Biochemist: The target is ribosome-binding factor A from Delftia acidovorans: MATRKSAAPNRSFKVSDQIQRDLAELIARELKDPRVGMVTLQSVEVTPDYAHAKVYFSLLVGDPQATQEALNQAAGFLRNGLFKRLHIHTVPTLHFIYDRTSERAADMNALIAKAVSSRGKEE

The starting antibody Fv, numbered sequentially along each chain, is: VH: EVQLVQSGAEVKKPGESLKISCKGSGYIFEDDGIGWVRQMPGKGLEWMGIIFPYWDLIRYSPSFQGQVTISADKSITTAYLQWSSLKASDTAMYYCARIEYDDDELFDHWGQGTLVTVSS VL: DIVMTQTPLSSPVTLGQPASISCRSSQSLSLLPWLTLLYWLQQRPGQPPRLLIYEASNRASGVPDRFSGSGAGTDFTLKISRVEAEDVGVYYCMQELQVPYTFGGGTKVEIK

Modelled complex:
């Protein structure tokens, strides 16, 4: 849900950015679950002790609940793939979350546009 | 500019409670962790623990688990280190630190230190 | 816990001569292939510590270029190419790979 990052890059961002890139490739190329279609990773939030990661994703098509369930069931497989690619001592656990922020931003923009249009007509 | 400003020196007796503070400014307080470091007279640095305010995550060194309480108040951008019952062996300099360095930031983020003296 | 071992404990140095400080960790400090969470701190007499080197080899802002860090994995070195009077103090290595974060025992640099 809430992703809060400083404006400047830091160690946590470097780690989350790398994980996001490698994870996107693993999902696209290695994951064979038919419930997982075209997934776009929006962001990765890693705890500062590197123990856990929340992976936010969006879909153009497909069922968000089914996709989220499938990704979370595959979390161990994906985590092992990250370990092999990254050669790191600590690979966080993965928890996949459907990102409704894009939907909320679009809804808010539509509401703002509607309000602006109504105000202009009344003038 | 990033600053960590600690509360003033304390002179206490064994058994008394104490809460010292570290106020951060010049950055988004909850985005970074604040660690506490002890330096006993004439000795090296010892990491006591850290709080990550955004995550509501606190981690203690095993040596200090149960000995102190670390907390933060995000509304006034302040981290705290607290003892319920001081011992003479708690006499030391205590630093707060945000030592993580950002690629675009030019800061080293240690507080000035708080001297705690516990004597009978 | 990750144990950090510094050598030497004391480094008396003639002004203008180099100094070299070693730090060894009980396990690799690499979080990513290109990211090593090893830091060097300087503590001048009567002052709080300050950051000299971050991520093994990068000088912090305002640190003179006579300071350099190197190493990977478990073995790290801080070098001062020409020691100046203001370099007197205690130097610590520190890891931030996993909590609890840990320091080396310190190396005192002093002018002989």
């Amino acid at each position: 849900m809430a992703t809060r990052k400083s404006a400047a890059p830091n160690r946590s961002f470097k780690v989350s950015d790398q994980i996001q890139r490698d994870l996107a490739e693993l999902i696209a190329r290695e994951l064979k679950d038919p419930r997982v279609g075209m997934v776009t990773l929006q962001s990765v939030e890693v705890t500062p002790d590197y123990a856990h990661a929340k992976v936010y994703f969006s879909l153009l098509v497909g069922d968000p609940q089914a996709t989220q369930e499938a990704l979370n069931q595959a979390a161990g497989f994906l985590r092992n793939g990250l370990f092999k690619r990254l050669h790191i001592h600590t690979v966080p656990t993965l928890h996949f979350i459907y990102d409704r922020t894009s939907e909320r931003a679009a809804d808010m923009n539509a509401l703002i546009a509607k309000a602006v249009s109504s105000r202009g007509k009344e003038e | 500019e990033v600053q960590l400003v600690q509360s003033g020196a304390e002179v206490k007796k064994p058994g008394e409670s104490l809460k010292i503070s570290c106020k951060g400014s010049g950055y988004i307080f909850e985005d970074d962790g604040i660690g506490w470091v002890r330096q006993m007279p004439g000795k090296g640095l010892e990491w006591m623990g850290i709080i990550f305010p955004y995550w509501d995550l606190i981690r203690y060194s095993p040596s200090f688990q149960g000995q102190v309480t670390i907390s933060a108040d995000k509304s006034i951008t302040t981290a705290y280190l607290q003892w319920s019952s001081l011992k003479a062996s708690d006499t030391a300099m205590y630093y707060c630190a945000r030592i993580e360095y950002d690629d675009d930031e030019l800061f080293d983020h240690w507080g000035q230190g708080t001297l705690v003296t516990v004597s009978s | 816990d990750i144990v950090m071992t510094q050598t030497p404990l004391s480094s008396p140095v003639t002004l203008g001569q180099p100094a070299s400080i070693s730090c060894r960790s009980s396990q690799s400090l690499s979080l990513l292939p290109w990211l090593t969470l090893l830091y060097w701190l300087q503590q001048r007499p009567g002052q709080p510590p300050r950051l000299l080197i971050y991520e093994a080899s990068n000088r912090a802002s305002g640190v003179p270029d006579r300071f350099s860090g190197s190493g990977a994995g478990t073995d790290f070195t801080l070098k001062i190419s020409r020691v100046e009077a203001e370099d007197v103090g205690v130097y610590y290595c520190m890891q931030e790979l996993q909590v609890p974060y840990t320091f080396g025992g310190g190396t005192k640099v002093e002018i002989k």

Structural biologist: Every structure and binding effect discussed here is a computed prediction, not an experimental measurement.

Biochemist: With H: and L: marking heavy and light chains, and target residues unprefixed, what does H:E30->T do?

Structural biologist: It is predicted to be neutral, so the starting design remains the running best. Neither glutamate nor threonine at this CDR-H1 position keeps hold of the target, which may explain the tolerance.

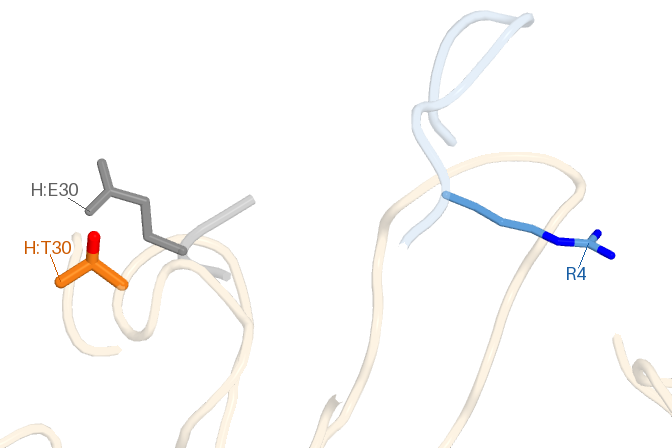
H:E30->T near target R4, with the old side chain gray, the new one orange and target residues blue. Here and below, any dashes link polar atoms that lie close in one sampled model; some don't hold up in repeat predictions, and the text doesn't count them.

Biochemist: What about H:R59->Y with H:E105->V?

Structural biologist: The pair probably ranks lower and is dropped. H:R59 in CDR-H2 forms a salt bridge with D49, while H:E105 in CDR-H3 has no stable partner. Losing that charge pairing could matter, but the mutant cannot be placed reliably on the target.

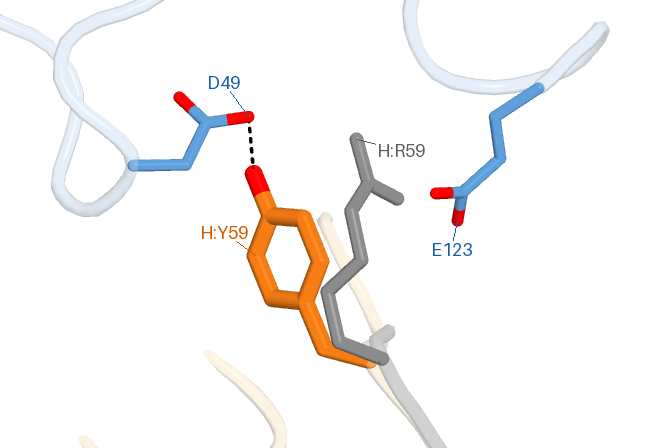
H:R59->Y with target D49 and E123, the old binder overlaid on the new pose.

Biochemist: How does H:Y54->G fare?

Structural biologist: It ranks about level and is not kept. The CDR-H2 tyrosine rests against R4, whereas glycine only grazes T3. The binder shifts, and H:W55 trades E45 and V46 for a hydrogen bond to T3 while H:D32 pairs with K5. Gains may offset losses.

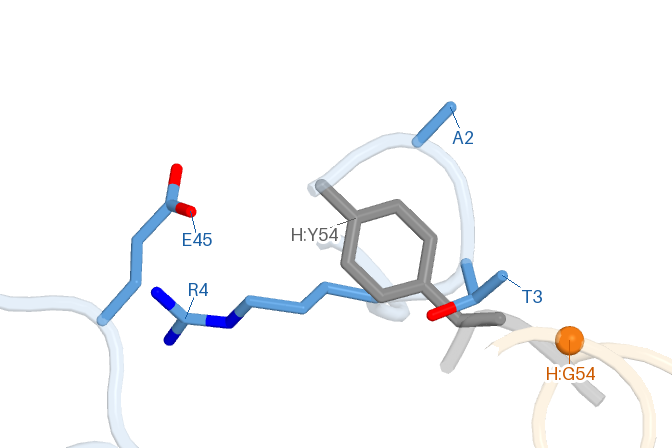
H:Y54->G with target A2, T3, R4 and E45.

Biochemist: And H:F52->W together with H:Y54->K?

Structural biologist: Predicted affinity is higher, making this the running best. Tryptophan lies against P48 as phenylalanine did, and lysine gives up the R4 contact. In CDR-H3, H:Y101 now reaches P48 and the V46 backbone, although H:E100 loses its salt bridge to R11. A broader ring may cover proline better, but neither mutation can be credited alone.

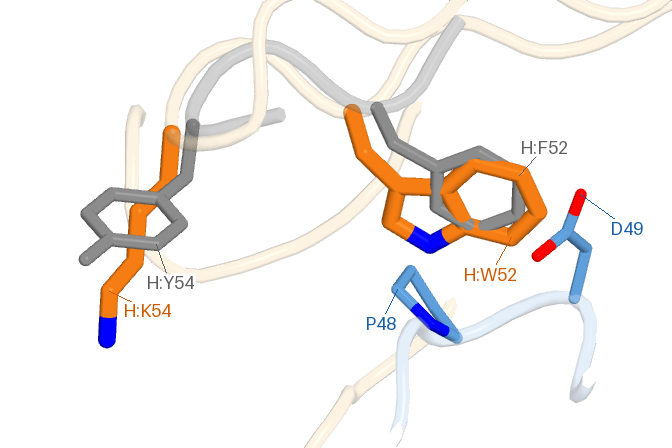
H:F52->W and H:Y54->K with target P48 and D49, the old binder overlaid on the new pose.

Biochemist: From there, what does H:D102->Y do?

Structural biologist: The ranking hardly moves, so aspartate stays. Both residues hydrogen-bond to N10 through their backbone, which needs no particular side chain. Tyrosine exchanges a hydrogen bond to S12 for packing against R4, apparently an even trade.

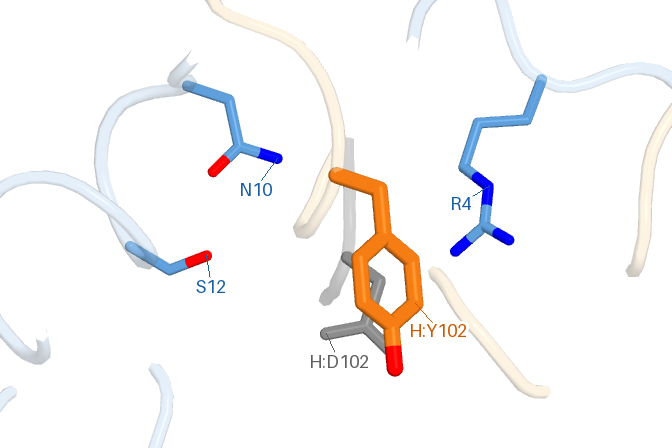
H:D102->Y with target R4, N10 and S12.

Biochemist: What happens with H:W52->E?

Structural biologist: It scores far below the running best. The indole covers P48, and with glutamate no dependable complex emerges. A charged carboxylate is presumably a poor partner for proline's nonpolar ring.

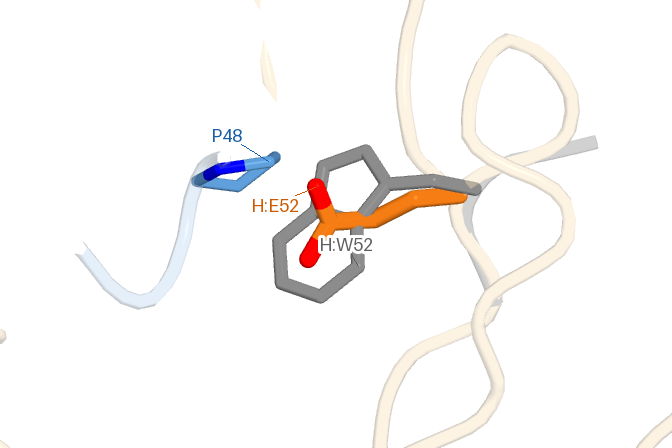
H:W52->E with target P48, the old binder overlaid on the new pose.

Biochemist: And L:S61->N, in CDR-L2?

Structural biologist: It ranks slightly higher and is carried forward. Serine hydrogen-bonds to the R4 backbone, while asparagine has no lasting contact. H:Y101 also lets go of V46 and P48, so the contacts do not explain this small gain.

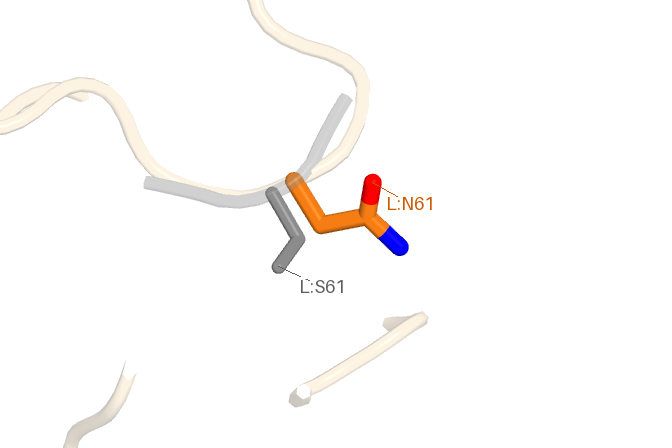
L:S61->N, the old binder overlaid on the new pose, with no target residue close enough to draw.

Biochemist: How about H:W52->N?

Structural biologist: It is predicted to weaken binding greatly, so tryptophan stays. Here the ring touches both P48 and D49, and the asparagine variant's placement is uncertain. Since asparagine is uncharged, lost aromatic surface is a likelier common cause for both substitutions than charge alone.

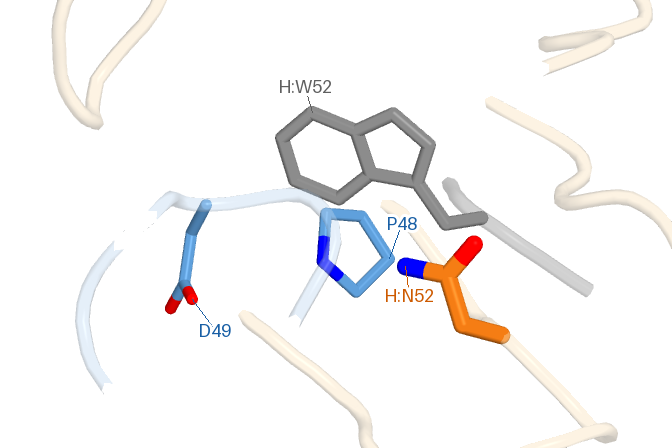
H:W52->N with target P48 and D49.

Biochemist: What comes of H:Y101->W?

Structural biologist: Predicted affinity is far higher, and this becomes the running best. Where tyrosine has no persistent contact in the preceding design, tryptophan nestles among R11, S12, V46, T47, P48 and Y50, with backbone-to-backbone hydrogen bonds to R11 and S12. Nearby, H:D102 gains N10 and S12, and H:L106 gains A8. The larger ring seems to bridge two stretches of the target and steady CDR-H3.

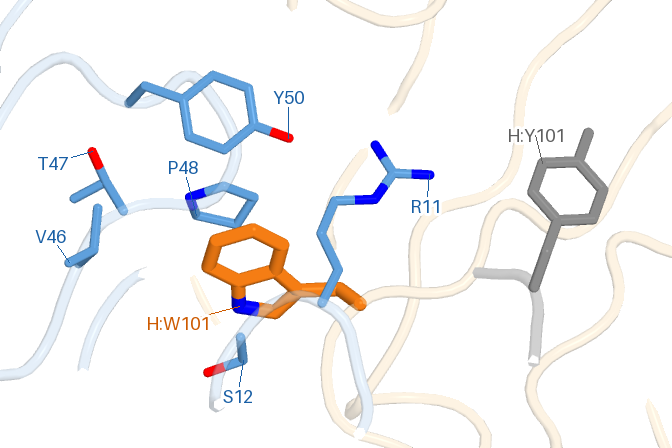
H:Y101->W with target R11, S12, V46, T47, P48 and Y50, the old binder overlaid on the new pose.

Biochemist: This step pairs H:D102->Q with L:L31->F. What is the result?

Structural biologist: It ranks far lower and is discarded. Glutamine still meets N10 and S12, but its backbone hydrogen bond moves from N10 to R11. In CDR-L1, phenylalanine keeps leucine's V15 and Y50 contacts and adds T90 and P92. The binder shifts, however, and H:W55 leaves E45 and T47. Extra bulk may disturb the fit, though either mutation could be responsible.

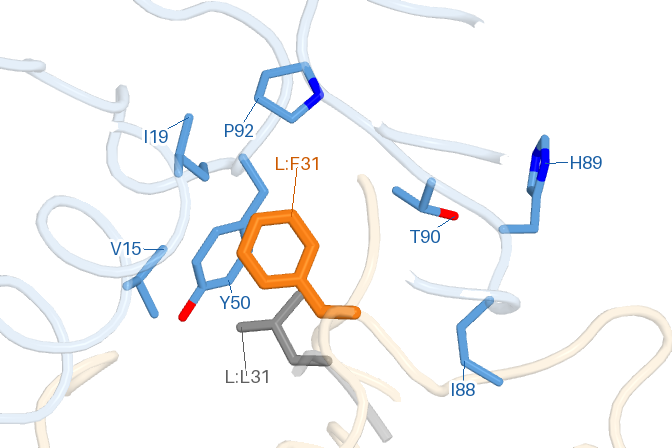
L:L31->F with target residues including V15, Y50, T90 and P92.

Biochemist: What about H:E100->T with L:Q27->W?

Structural biologist: Together they are predicted to be strongly deleterious, and neither is kept. Glutamate lies against N10 and R11 and hydrogen-bonds to the R11 backbone; threonine offers only a bond from its own backbone to R11. Tryptophan turns a glancing contact with H89 into packing and a hydrogen bond. Meanwhile H:W101 loses T47 and its backbone bond to R11 while gaining other contacts, so a rearranged CDR-H3 may be the cost.

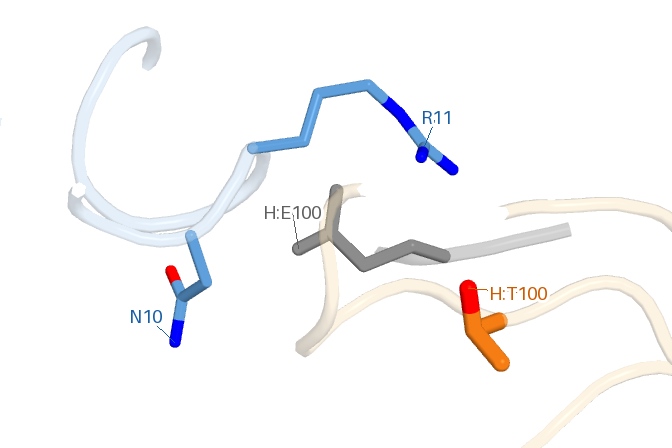
H:E100->T with target N10 and R11.

Biochemist: And H:W101->L with H:D102->E?

Structural biologist: This scores far below the running best. Leucine merely brushes R11 in place of tryptophan's whole network, and glutamate loses aspartate's hold on N10 and S12. That fits a need for a large ring at H:101, although this step does not separate the mutations.

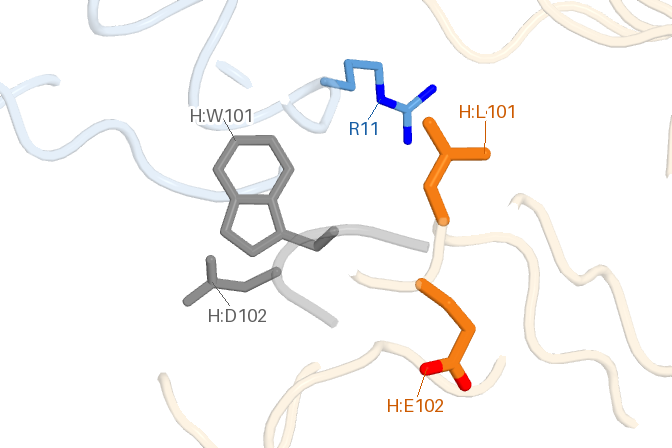
H:W101->L and H:D102->E with target R11, the old binder overlaid on the new pose.

Biochemist: How do H:L57->Y and L:L97->M fare together?

Structural biologist: Predicted affinity is far lower, so both leucines remain. H:L57 sits against D49, and L:L97 in CDR-L3 skims Y50 and H89. Crowding is conceivable, but the mutant complex is too uncertain to show a cause.

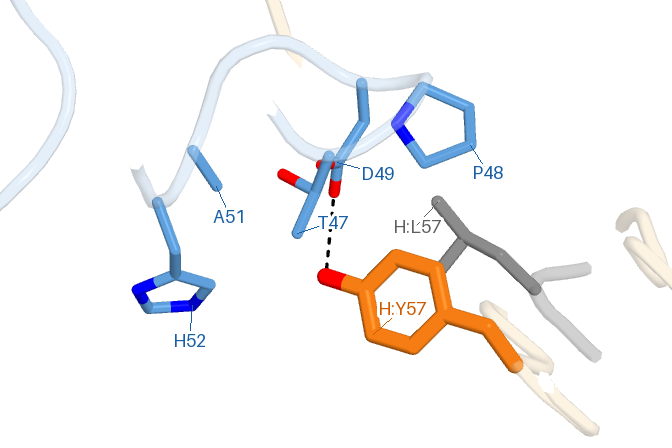
H:L57->Y with target T47, P48, D49, A51 and H52.

Biochemist: What does L:S30->L do?

Structural biologist: It ranks lower, and serine stays. This CDR-L1 serine lightly touches I88 and H89, and leucine only grazes I88, so its added nonpolar surface finds little to cover. Some CDR-H3 contacts disappear too, but the local change offers no clear explanation.

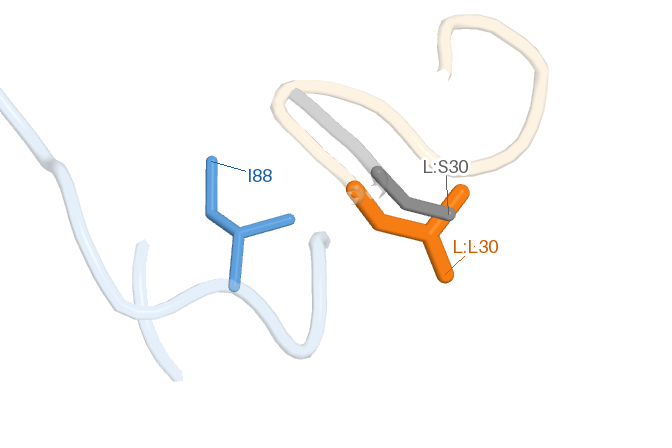
L:S30->L with target I88.

Biochemist: What about H:W101->Y with L:E96->D?

Structural biologist: The pair is predicted to weaken binding greatly and is dropped. Tyrosine touches S12 and P48 and hydrogen-bonds to the V46 backbone, but lacks tryptophan's contacts with R11, T47 and Y50. In CDR-L3, either acid forms a salt bridge with R11. Undoing the earlier tryptophan gain probably accounts for much of the fall.

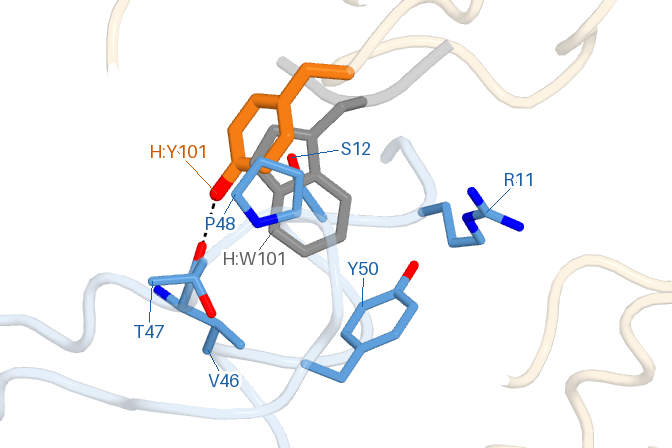
H:W101->Y with target R11, S12, V46, T47, P48 and Y50.

Biochemist: And L:E96->D alone?

Structural biologist: It scores below the running best, though less severely than the pair. The R11 salt bridge survives, but H:W55 loses E45 and T47, and H:L106 loses A8. Aspartate is one methylene shorter, so reaching the same arginine may pull other contacts out of place.

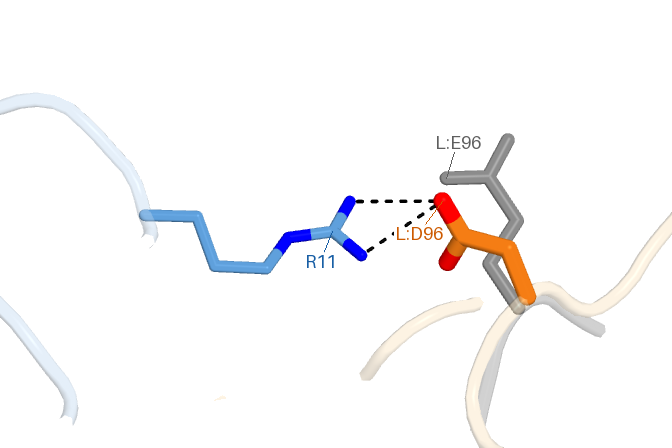
L:E96->D with target R11.

Biochemist: What happens with L:L37->D?

Structural biologist: It ranks far lower and is not kept. This CDR-L1 leucine lies against R11 and Y50. Aspartate forms a salt bridge with R11 but abandons Y50, and CDR-H2 loses packing. R11 already pairs with L:E96, so another acid may not repay the cost of shedding water and replacing a nonpolar contact.

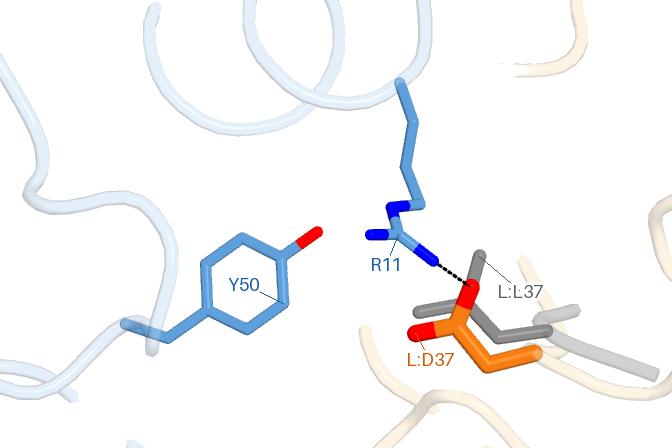
L:L37->D with target R11 and Y50.

Biochemist: How about L:W34->F with L:E96->D?

Structural biologist: Predicted affinity is lower, leaving the running best unchanged. L:W34 rests on K14 and hydrogen-bonds to Q18; phenylalanine, smaller and lacking the indole NH, holds neither. Aspartate again keeps the R11 salt bridge. Because L:E96->D also ranks lower alone, any added cost from phenylalanine is unclear.

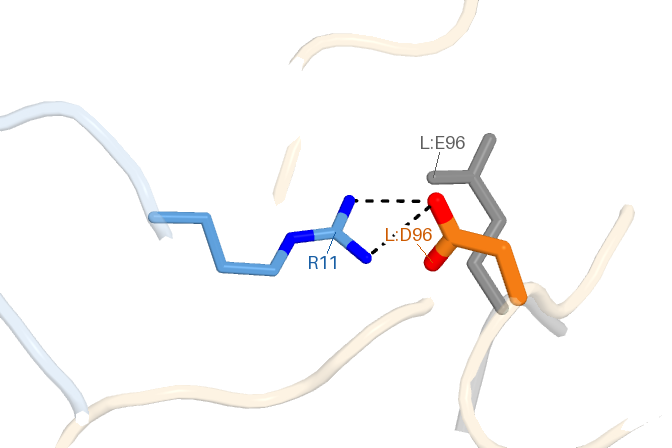
L:E96->D with target R11.

Biochemist: Which design ranks highest overall?

Structural biologist: The one carrying H:F52->W, H:Y54->K, L:S61->N and H:Y101->W. It scores far above the start, and its interface is modelled with confidence.

Its sequence is: VH: EVQLVQSGAEVKKPGESLKISCKGSGYIFEDDGIGWVRQMPGKGLEWMGIIWPKWDLIRYSPSFQGQVTISADKSITTAYLQWSSLKASDTAMYYCARIEWDDDELFDHWGQGTLVTVSS VL: DIVMTQTPLSSPVTLGQPASISCRSSQSLSLLPWLTLLYWLQQRPGQPPRLLIYEASNRANGVPDRFSGSGAGTDFTLKISRVEAEDVGVYYCMQELQVPYTFGGGTKVEIK

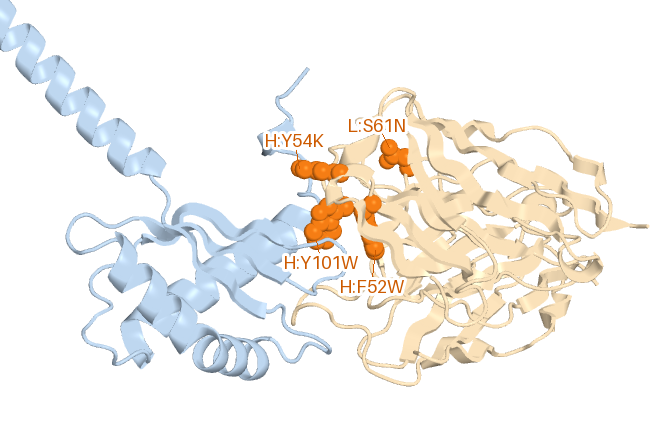
The whole final complex, with the target pale blue, the binder pale orange and side chains that differ from the start as orange spheres.

Biochemist: So what does this target want from a binder?

Structural biologist: The predictions favor large aromatic rings around P48. The clearest case is tryptophan at H:101, linking R11 and S12 to the stretch from V46 to Y50. H:W52 also covers P48, supported by H:W55, while H:L57 and the positive H:R59 meet D49.

Around R11, they favor glutamate's reach at L:96 and nonpolar leucine at L:37, alongside hydrogen bonds from H:E100 and L:Y39. Along the same helix, L:L31 covers V15, L:W34 meets K14 and Q18, and L:E55 pairs with K14, though no step isolates their contributions.

They disfavor small polar or acidic residues at H:52, smaller side chains at H:101, aspartate at L:37 or L:96, and leucine at L:30. A new salt bridge or extra packing at the edge is not enough for a higher predicted affinity, and such additions often come with lost CDR-H2 or CDR-H3 contacts.